# A nanobody against the strand face of a bacterial Ig-like domain

A serine, the last of three in a row along one β-strand, sits in the middle of this site, with hydrophobic side chains nearby and acidic ones around the rim. The target is a bacterial Ig-like domain-containing protein from Bacillales, possibly one domain of it, and the binder is a 121-residue nanobody. Nothing here is measured in a lab: every structure and every effect is a computed prediction.

Target: MKKYSLAAFCFTALILLITGCQPDDSQSTKDSDIYLTEEAPAQERPNSENGVTIKTEKAQYPTSVKDITVIIQNDSNTKYTTGIHIFLEKEVEDTWYRVPMKADSFTEPALVHPPDESSSMDFNVIDLKYELTPGKYRATLNGLAAPFEVVE

Starting nanobody: EVQLVESGGGLVQAGGSLRLSCAASGRTSSIFAIGWFRQAPGKERTFVARILWSIGDTYYADSVKGRFTISRDNAKNTVYLQMNSLKPEDTAIYYCAAEVRYRTYFVYSYWGQGTQVTVSS

Structure prediction before any mutation:
């Protein structure tokens, strides 16, 4: 058995030599990301705009988390208006994807965040179509995003 | 149901200090945050400071930053507002309020009766 089969596997995989090499695709990475099929409508999202800043309550959450809370700080002199829902996006290989929800559509009554005030909104993990998996996420509100991580 | 009782208001000279207390009782496990608000005569009620119940993070209105400190006694269901370098403009009725979940966001649903703070020049 020769290192040629491994090195030639890297080069002669150009031509058919697949012996004894086990790529990492036997791992469960496909299962954890198979549901992320829709790219986020915007890949770049700031966490602050026009005196309004958002962040998550914690930087990291276990996979067992029930609620992810977003803190909104309106440091402007004007009201900031949003819908009532937070949405999640997940980064996989430098691309942000929409995290699937159970519901297909949402009613979005207006929510006013007063000037010079801190307020909060919540994302309930039960609303996800699939289980929350480890990785890099962001909670989105209007065009803003608050990054967080999910860990084992 | 959450009940809130403020105390510690009074008359103080400008430059002085005062400490307000907000004692919470009832279903305190439902509290996400405690906020302090104030209302001067003829004015709308405005935000002063906020403390997140479990993690202790604090947020302030610009007019009180560096002068006021909100804190919680971990052994008690009591939140404090330490007010230093008081100005006549700080004269108001001070209310504490409990922020609780409502659907996908949080609202101040429970309010104390208020405590008067008067700062004389």
């Amino acid at each position: 058995m020769k290192k040629y089969s491994l090195a030639a596997f890297c080069f002669t995989a150009l031509i058919l030599l697949i012996t004894g090499c086990q790529p990492d695709d036997s791992q469960s990475t496909k299962d954890s990301d198979i549901y992320l099929t829709e790219e986020a409508p915007a890949q770049e999202r700031p966490n602050s705009e026009n005196g309004v800043t958002i962040k998550t309550e914690k930087a990291q959450y276990p996979t067992s988390v029930k609620d992810i809370t977003v803190i909104i700080q309106n440091d402007s002199n004007t009201k900031y208006t949003t819908g009532i829902h937070i949405f999640l996006e997940k980064e996989v290989e430098d691309t942000w994807y929409r995290v699937p929800m159970k519901a297909d559509s949402f009613t979005e009554p207006a929510l006013v965040h007063p000037p010079d005030e801190s307020s909060s909104m919540d994302f309930n993990v039960i609303d996800l179509k699939y289980e929350l998996t480890p990785g890099k996420y962001r909670a989105t509100l209007n065009g803003l995003a608050a990054p967080f991580e999910v860990v084992e | 149901e959450v009940q809130l009782v403020e105390s510690g208001g009074g008359l103080v000279q400008a430059g002085g200090s005062l400490r307000l207390s907000c004692a919470a009782s009832g279903r305190t496990s439902s509290i996400f945050a405690i906020g302090w608000f104030r209302q001067a005569p003829g004015k709308e009620r405005t935000f002063v400071a906020r403390i997140l119940w479990s993690i202790g993070d604090t947020y302030y209105a610009d007019s009180v930053k560096g002068r006021f400190t909100i804190s919680r006694d971990n052994a008690k269901n009591t939140v404090y507002l330490q007010m230093n370098s008081l100005k006549p403009e700080d004269t108001a009725i001070y209310y504490c309020a409990a922020e609780v979940r409502y659907r996908t966001y949080f609202v101040y649903s429970y309010w104390g009766q208020g405590t008067q703070v008067t700062v004389s020049s």

Numbering is sequential along each chain, with no antibody scheme. The central serine is the target's S120. All mutations are in the binder, and each mutant is built on and compared with the working design, the best so far.

## Along the serine-rich strand

The first mutant combines Y59F in CDR2 with T104Y in CDR3. Y59 rests against the target's K55, I71 and S118. T104 hydrogen-bonds to the backbone of the target's I84 and pairs backbone to backbone with its D122. Per the model, the two mutations probably enhance recognition of the target, and the mutant becomes the working design.

F59 keeps the same neighbours without the hydroxyl. Y104 keeps the backbone pairing and lays its ring against the target's I84 and H85, while the binder's D57 gains a salt bridge to the target's K55. The added ring surface is a plausible source of the gain, though the two mutations are not separated.

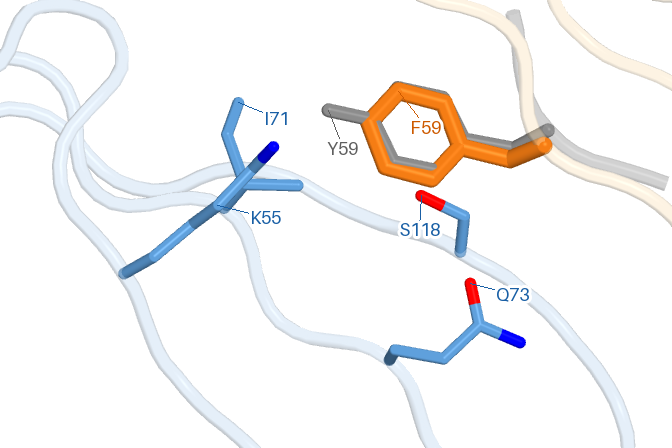
Y59F beside the target's K55, I71, Q73 and S118, with the old side chain in gray, the new one in orange and target residues in blue. Here and below, any dashes link polar atoms that lie close in one sampled model; the description keeps to bonds found in a majority of the models.

Next come R50K in CDR2 and V107A in CDR3. R50 hydrogen-bonds to the target's S118 and S120 and to the backbone of S119, while V107 has no lasting contact with the target. Once this pair is adopted, the binder is predicted to bind more tightly, so both mutations are carried forward.

K50 retains the bonds to S118 and S120 but lets go of S119, and A107 stays off the target. The binder's L52 now meets the target's I71, and its E99 and R101 hydrogen-bond to the target's S120 and T69, respectively. The slimmer side chains may let their neighbours settle closer, but either mutation could be responsible.

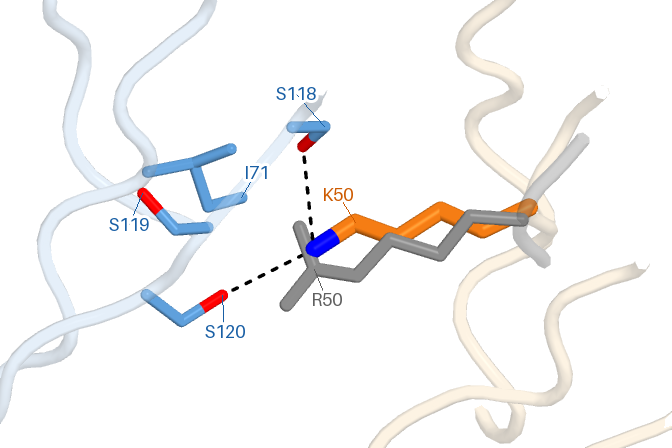
R50K beside the target's I71, S118, S119 and S120.

## The CDR3 and CDR1 contacts

Y105S and Y108T replace two CDR3 tyrosines. Y105 leans on the target's L111, and Y108 only grazes its E117 and S118. This variant may well bind far less tightly than the working design, according to the prediction, and is set aside.

The model no longer places the binder reliably, so there are no new contacts to read. Losing the cover over L111 could matter, as could losing rings that support the loop's shape.

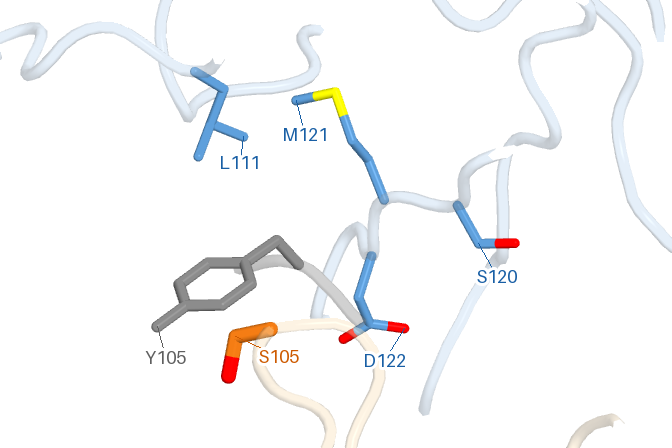
Y105S laid onto the earlier design's pose, with the target's L111, S120, M121 and D122.

The next mutant pairs F32Q in CDR1 with R103S in CDR3. F32 lies across the target's E57, T69 and I71, and R103 forms a salt bridge with its D127. The pair appears strongly detrimental to predicted binding and is dropped.

No dependable pose emerges. Glutamine is probably a poor substitute for a flat, nonpolar ring over T69 and I71, but this mutant cannot distinguish that loss from the loss of the arginine.

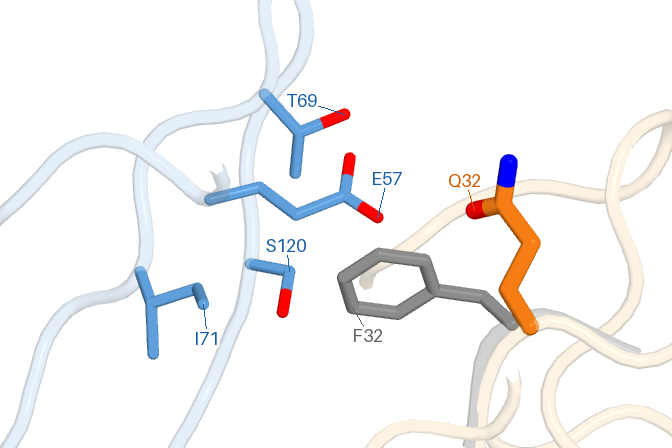
F32Q laid onto the earlier design's pose, with the target's E57, T69, I71 and S120.

R101S and Y104Q both fall in CDR3. R101 lies against the target's D67 and D122, with a salt bridge to D122 and a hydrogen bond to T69. Y104 covers the target's I84 and H85. Applied to the working design, the mutations heavily disfavor binding in the model, and neither is kept.

S101 hardly reaches D122, and Q104 retains only the backbone pairing with it. The binder's L52 also leaves the target's I71. Backbone pairing apparently cannot make up for losing both the charge match and the ring's packing.

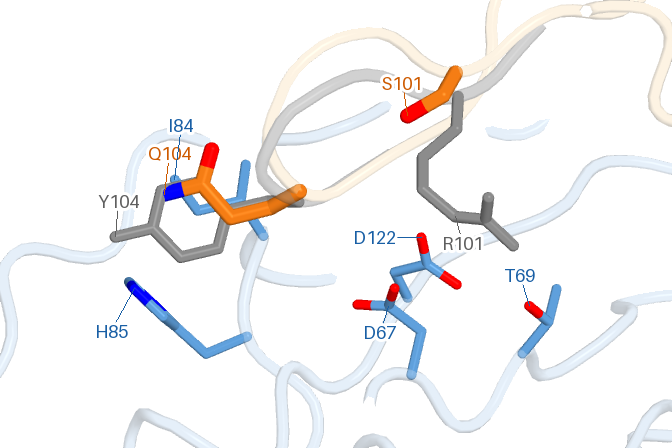
Y104Q and R101S beside the target's D67, T69, I84, H85 and D122.

## CDR2 and the rim of the site

I55L in CDR2 comes with R103G in CDR3. The binder's I55 touches the target's E57, and R103 holds its salt bridge to the target's D127. For binding to the target, the pair is computed to be about neutral, and the working design stays as it is.

L55 touches the target's E57 and K58, while G103 merely brushes its D122. The binder's R101 trades its hydrogen bond with the target's T69 for a salt bridge with D67. The bridge to D127 therefore looks dispensable, unless the other changes compensate. That points toward F32Q as the larger problem in the earlier F32Q and R103S mutant.

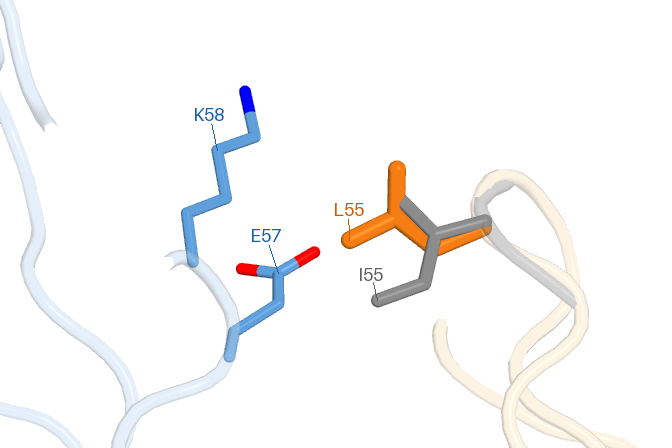
I55L beside the target's E57 and K58.

L52I changes a CDR2 residue that sits against the target's I71. Per the model, it probably leaves recognition of the target intact, and it is not adopted.

I52 makes the same contact, and the binder's S54 gains a hydrogen bond to the target's E57. This spot seems to accept either branching pattern in a nonpolar side chain of this size.

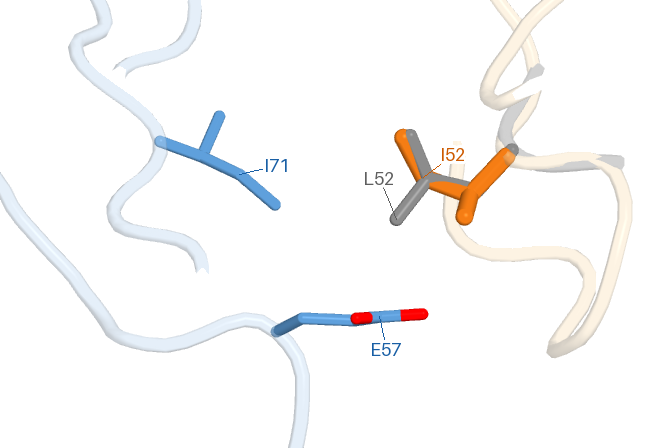
L52I beside the target's E57 and I71.

I55T and Y108L alter the binder's I55, which touches the target's E57, and Y108, which skims its E117 and S118. With both in place, the binder is expected to bind more loosely, so the working design stands.

T55 still meets E57, whereas L108 has no consistent contact. New hydrogen bonds, from the binder's S54 to the target's E57 and from the R103 backbone to the target's N124, do not rescue the mutant. Less nonpolar bulk at 55 or the missing tyrosine at 108 could be the cost, but the contacts do not settle it.

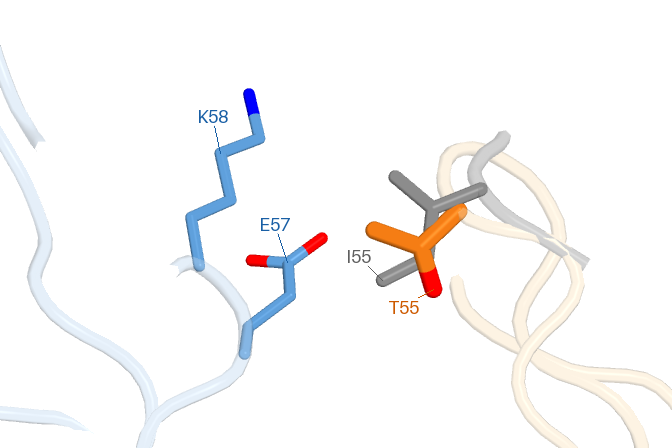
I55T beside the target's E57 and K58.

## Around the target's S120 and D122

F106L changes the CDR3 residue that nestles among the target's T69, S120, M121 and D122 and pairs backbone to backbone with S120. Taken alone, this variant may well bind more tightly than the working design, by the model's estimate, and it takes over that role.

L106 keeps all of these contacts, and the binder's L52 loses touch with the target's I71. The contacts do not explain the gain. Perhaps leucine fits the space more easily while remaining hydrophobic.

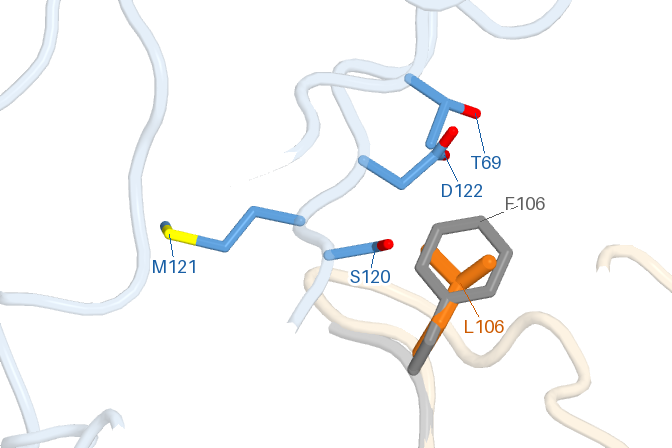
F106L among the target's T69, S120, M121 and D122.

F32T and L106E act on either side of the target's T69. F32 also touches the target's E57 and I71, and L106 its S120, M121 and D122. The combination appears severely detrimental to modelled binding and is discarded.

The binder has no convincing placement. Threonine offers much less surface than a phenyl ring, and glutamate would bring a negative charge close to D122. Either could be enough.

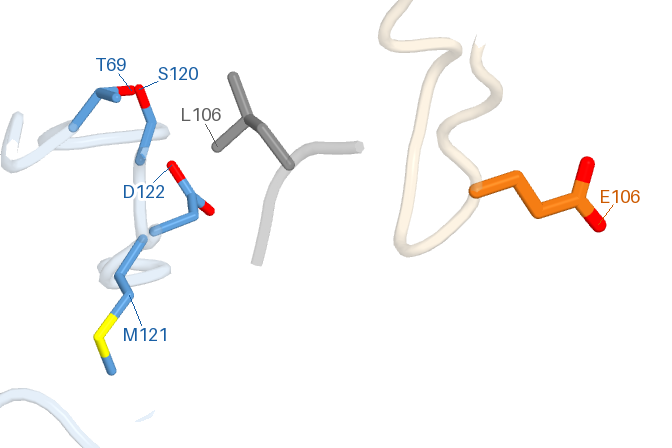
L106E laid onto the earlier design's pose, with the target's T69, S120, M121 and D122.

Y102I and L106N follow. Y102 makes only glancing contact with the target's D122, while L106 fills the space between its T69 and S120 to D122. Applied to the working design, the pair disfavors predicted binding and is not retained.

I102 is as marginal as the tyrosine was. N106 keeps its packing and backbone pairing with S120 but withdraws from T69, M121 and D122. The binder's Y60 and Y108 lose hydrogen bonds to the target's Q73 and S118, although R101 gains a salt bridge to the target's E57. Poorer nonpolar packing at 106 is the likelier cause, but it is not isolated.

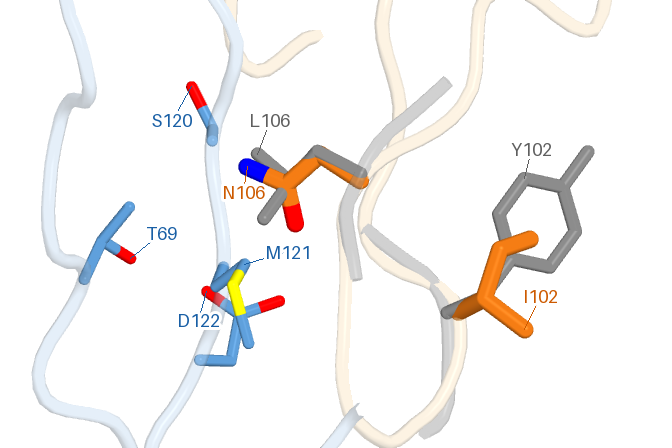
L106N and Y102I near the target's T69, S120, M121 and D122.

Y104R replaces the ring that lies on the target's I84 and H85, at the position whose backbone pairs with D122. For binding to the target, Y104R is predicted to be detrimental, and the tyrosine stays.

R104 keeps those contacts and forms a salt bridge with the target's D127, but the binder's R103 loses its own, so the bridge only changes hands. A flexible, charged chain probably covers I84 and H85 less well than a ring. This fits the earlier mutants carrying threonine or glutamine here.

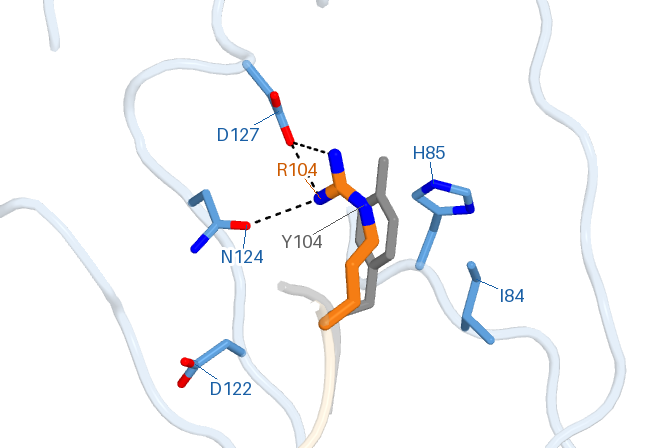
Y104R beside the target's I84, H85, D122, N124 and D127.

K50T is combined with L106E. K50 hydrogen-bonds to the target's S118 and S120, and L106 sits against its T69, S120, M121 and D122. Per the model, these mutations probably impair recognition of the target severely, and both are rejected.

The predicted pose is unreliable. Threonine is likely too short to reach the serines as lysine and arginine do. L106E is common to this mutant and the one with F32T, which makes it suspect, although it is never tested alone.

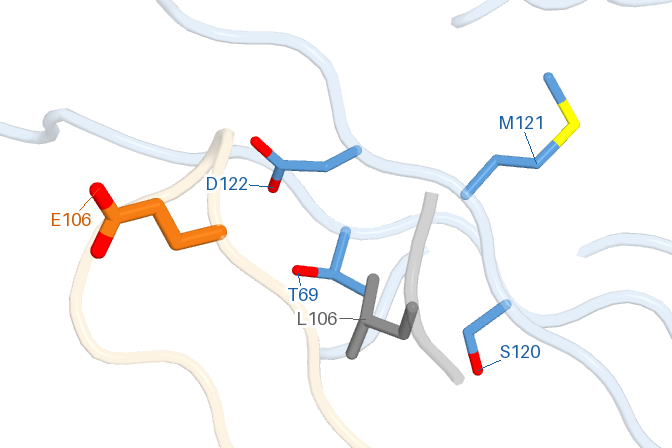
L106E, from the mutant with K50T, laid onto the earlier design's pose, with the target's T69, S120, M121 and D122.

## The surface around the target's T69

F32M exchanges the CDR1 ring that spans the target's E57, T69 and I71 for a flexible nonpolar chain. With this single change, the binder is predicted to bind far more loosely, so F32 remains.

M32 makes no stable contact. Elsewhere some packing is gained, but the binder's L106 slips off the target's M121, and Y60 and Y108 lose their hydrogen bonds to its Q73 and S118. Hydrophobicity alone seems insufficient here. A need for the broad, rigid ring would also account for the mutants carrying glutamine or threonine at this position.

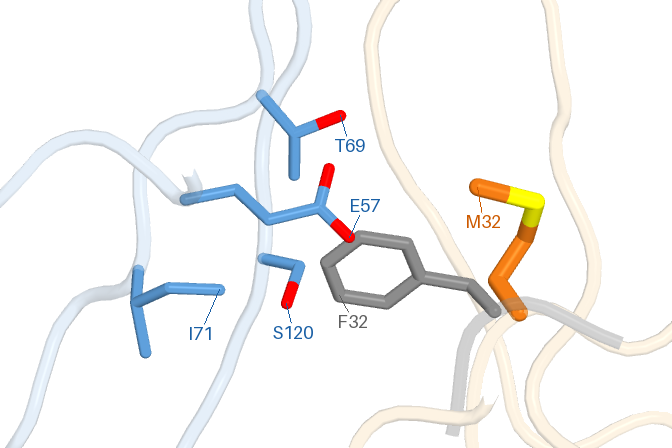
F32M beside the target's E57, T69, I71 and S120.

E99Y and R101L replace two charged CDR3 residues. E99 hydrogen-bonds to the target's S120, and R101 engages its D67, T69 and D122. In the model, this variant may well bind much less tightly than the working design, and it is not taken up.

No trustworthy pose is found. Leucine, like the serine tried earlier at 101, cannot complement the aspartates, and tyrosine at 99 might crowd S120. The share of each is unknown.

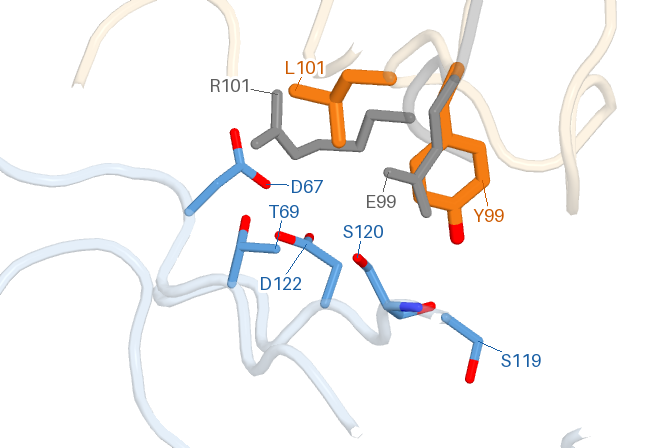
R101L and E99Y laid onto the earlier design's pose, with the target's D67, T69, S119, S120 and D122.

## The whole interface

The best design overall carries R50K, Y59F, T104Y, F106L and V107A. It is predicted to bind far better than the starting nanobody, and its modelled interface is confident.

Final nanobody: EVQLVESGGGLVQAGGSLRLSCAASGRTSSIFAIGWFRQAPGKERTFVAKILWSIGDTFYADSVKGRFTISRDNAKNTVYLQMNSLKPEDTAIYYCAAEVRYRYYLAYSYWGQGTQVTVSS

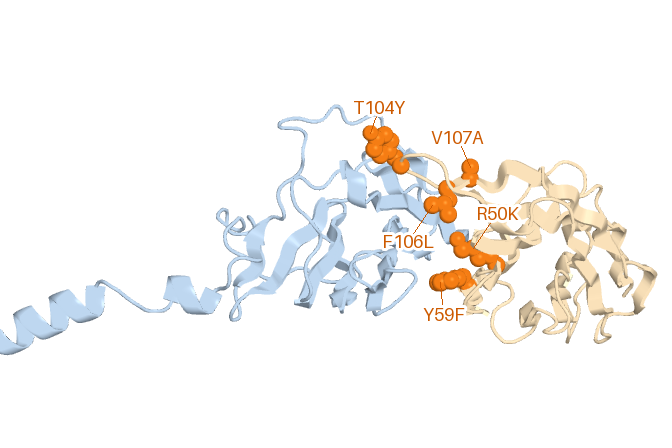
The final complex, with the target in pale blue, the binder in pale orange and the side chains that differ from the start as orange spheres.

The predictions favor a binder whose CDR3 backbone pairs with the target's S120 and D122, with well-fitted side chains around that pairing. Single mutations give the clearest preferences: phenylalanine at binder position 32 over the target's T69 and I71, tyrosine at 104 against its I84 and H85, and leucine at 106 beside its M121.

Paired mutations give weaker support for lysine at 50 reaching the target's S118 and S120, glutamate at 99 by S120, and arginine at 101 between its D67 and D122. The same holds for phenylalanine at 59 and the tyrosines at 105 and 108. Binder positions 52 and 55 appear to accept either leucine or isoleucine, and the arginine at 103 seems optional.

The predictions argue against giving up the rings at 32 or 104, placing a polar or acidic side chain at 106, and removing the positive charge at 101. On this target, an extra polar contact at the rim does not appear to make up for lost packing in the middle.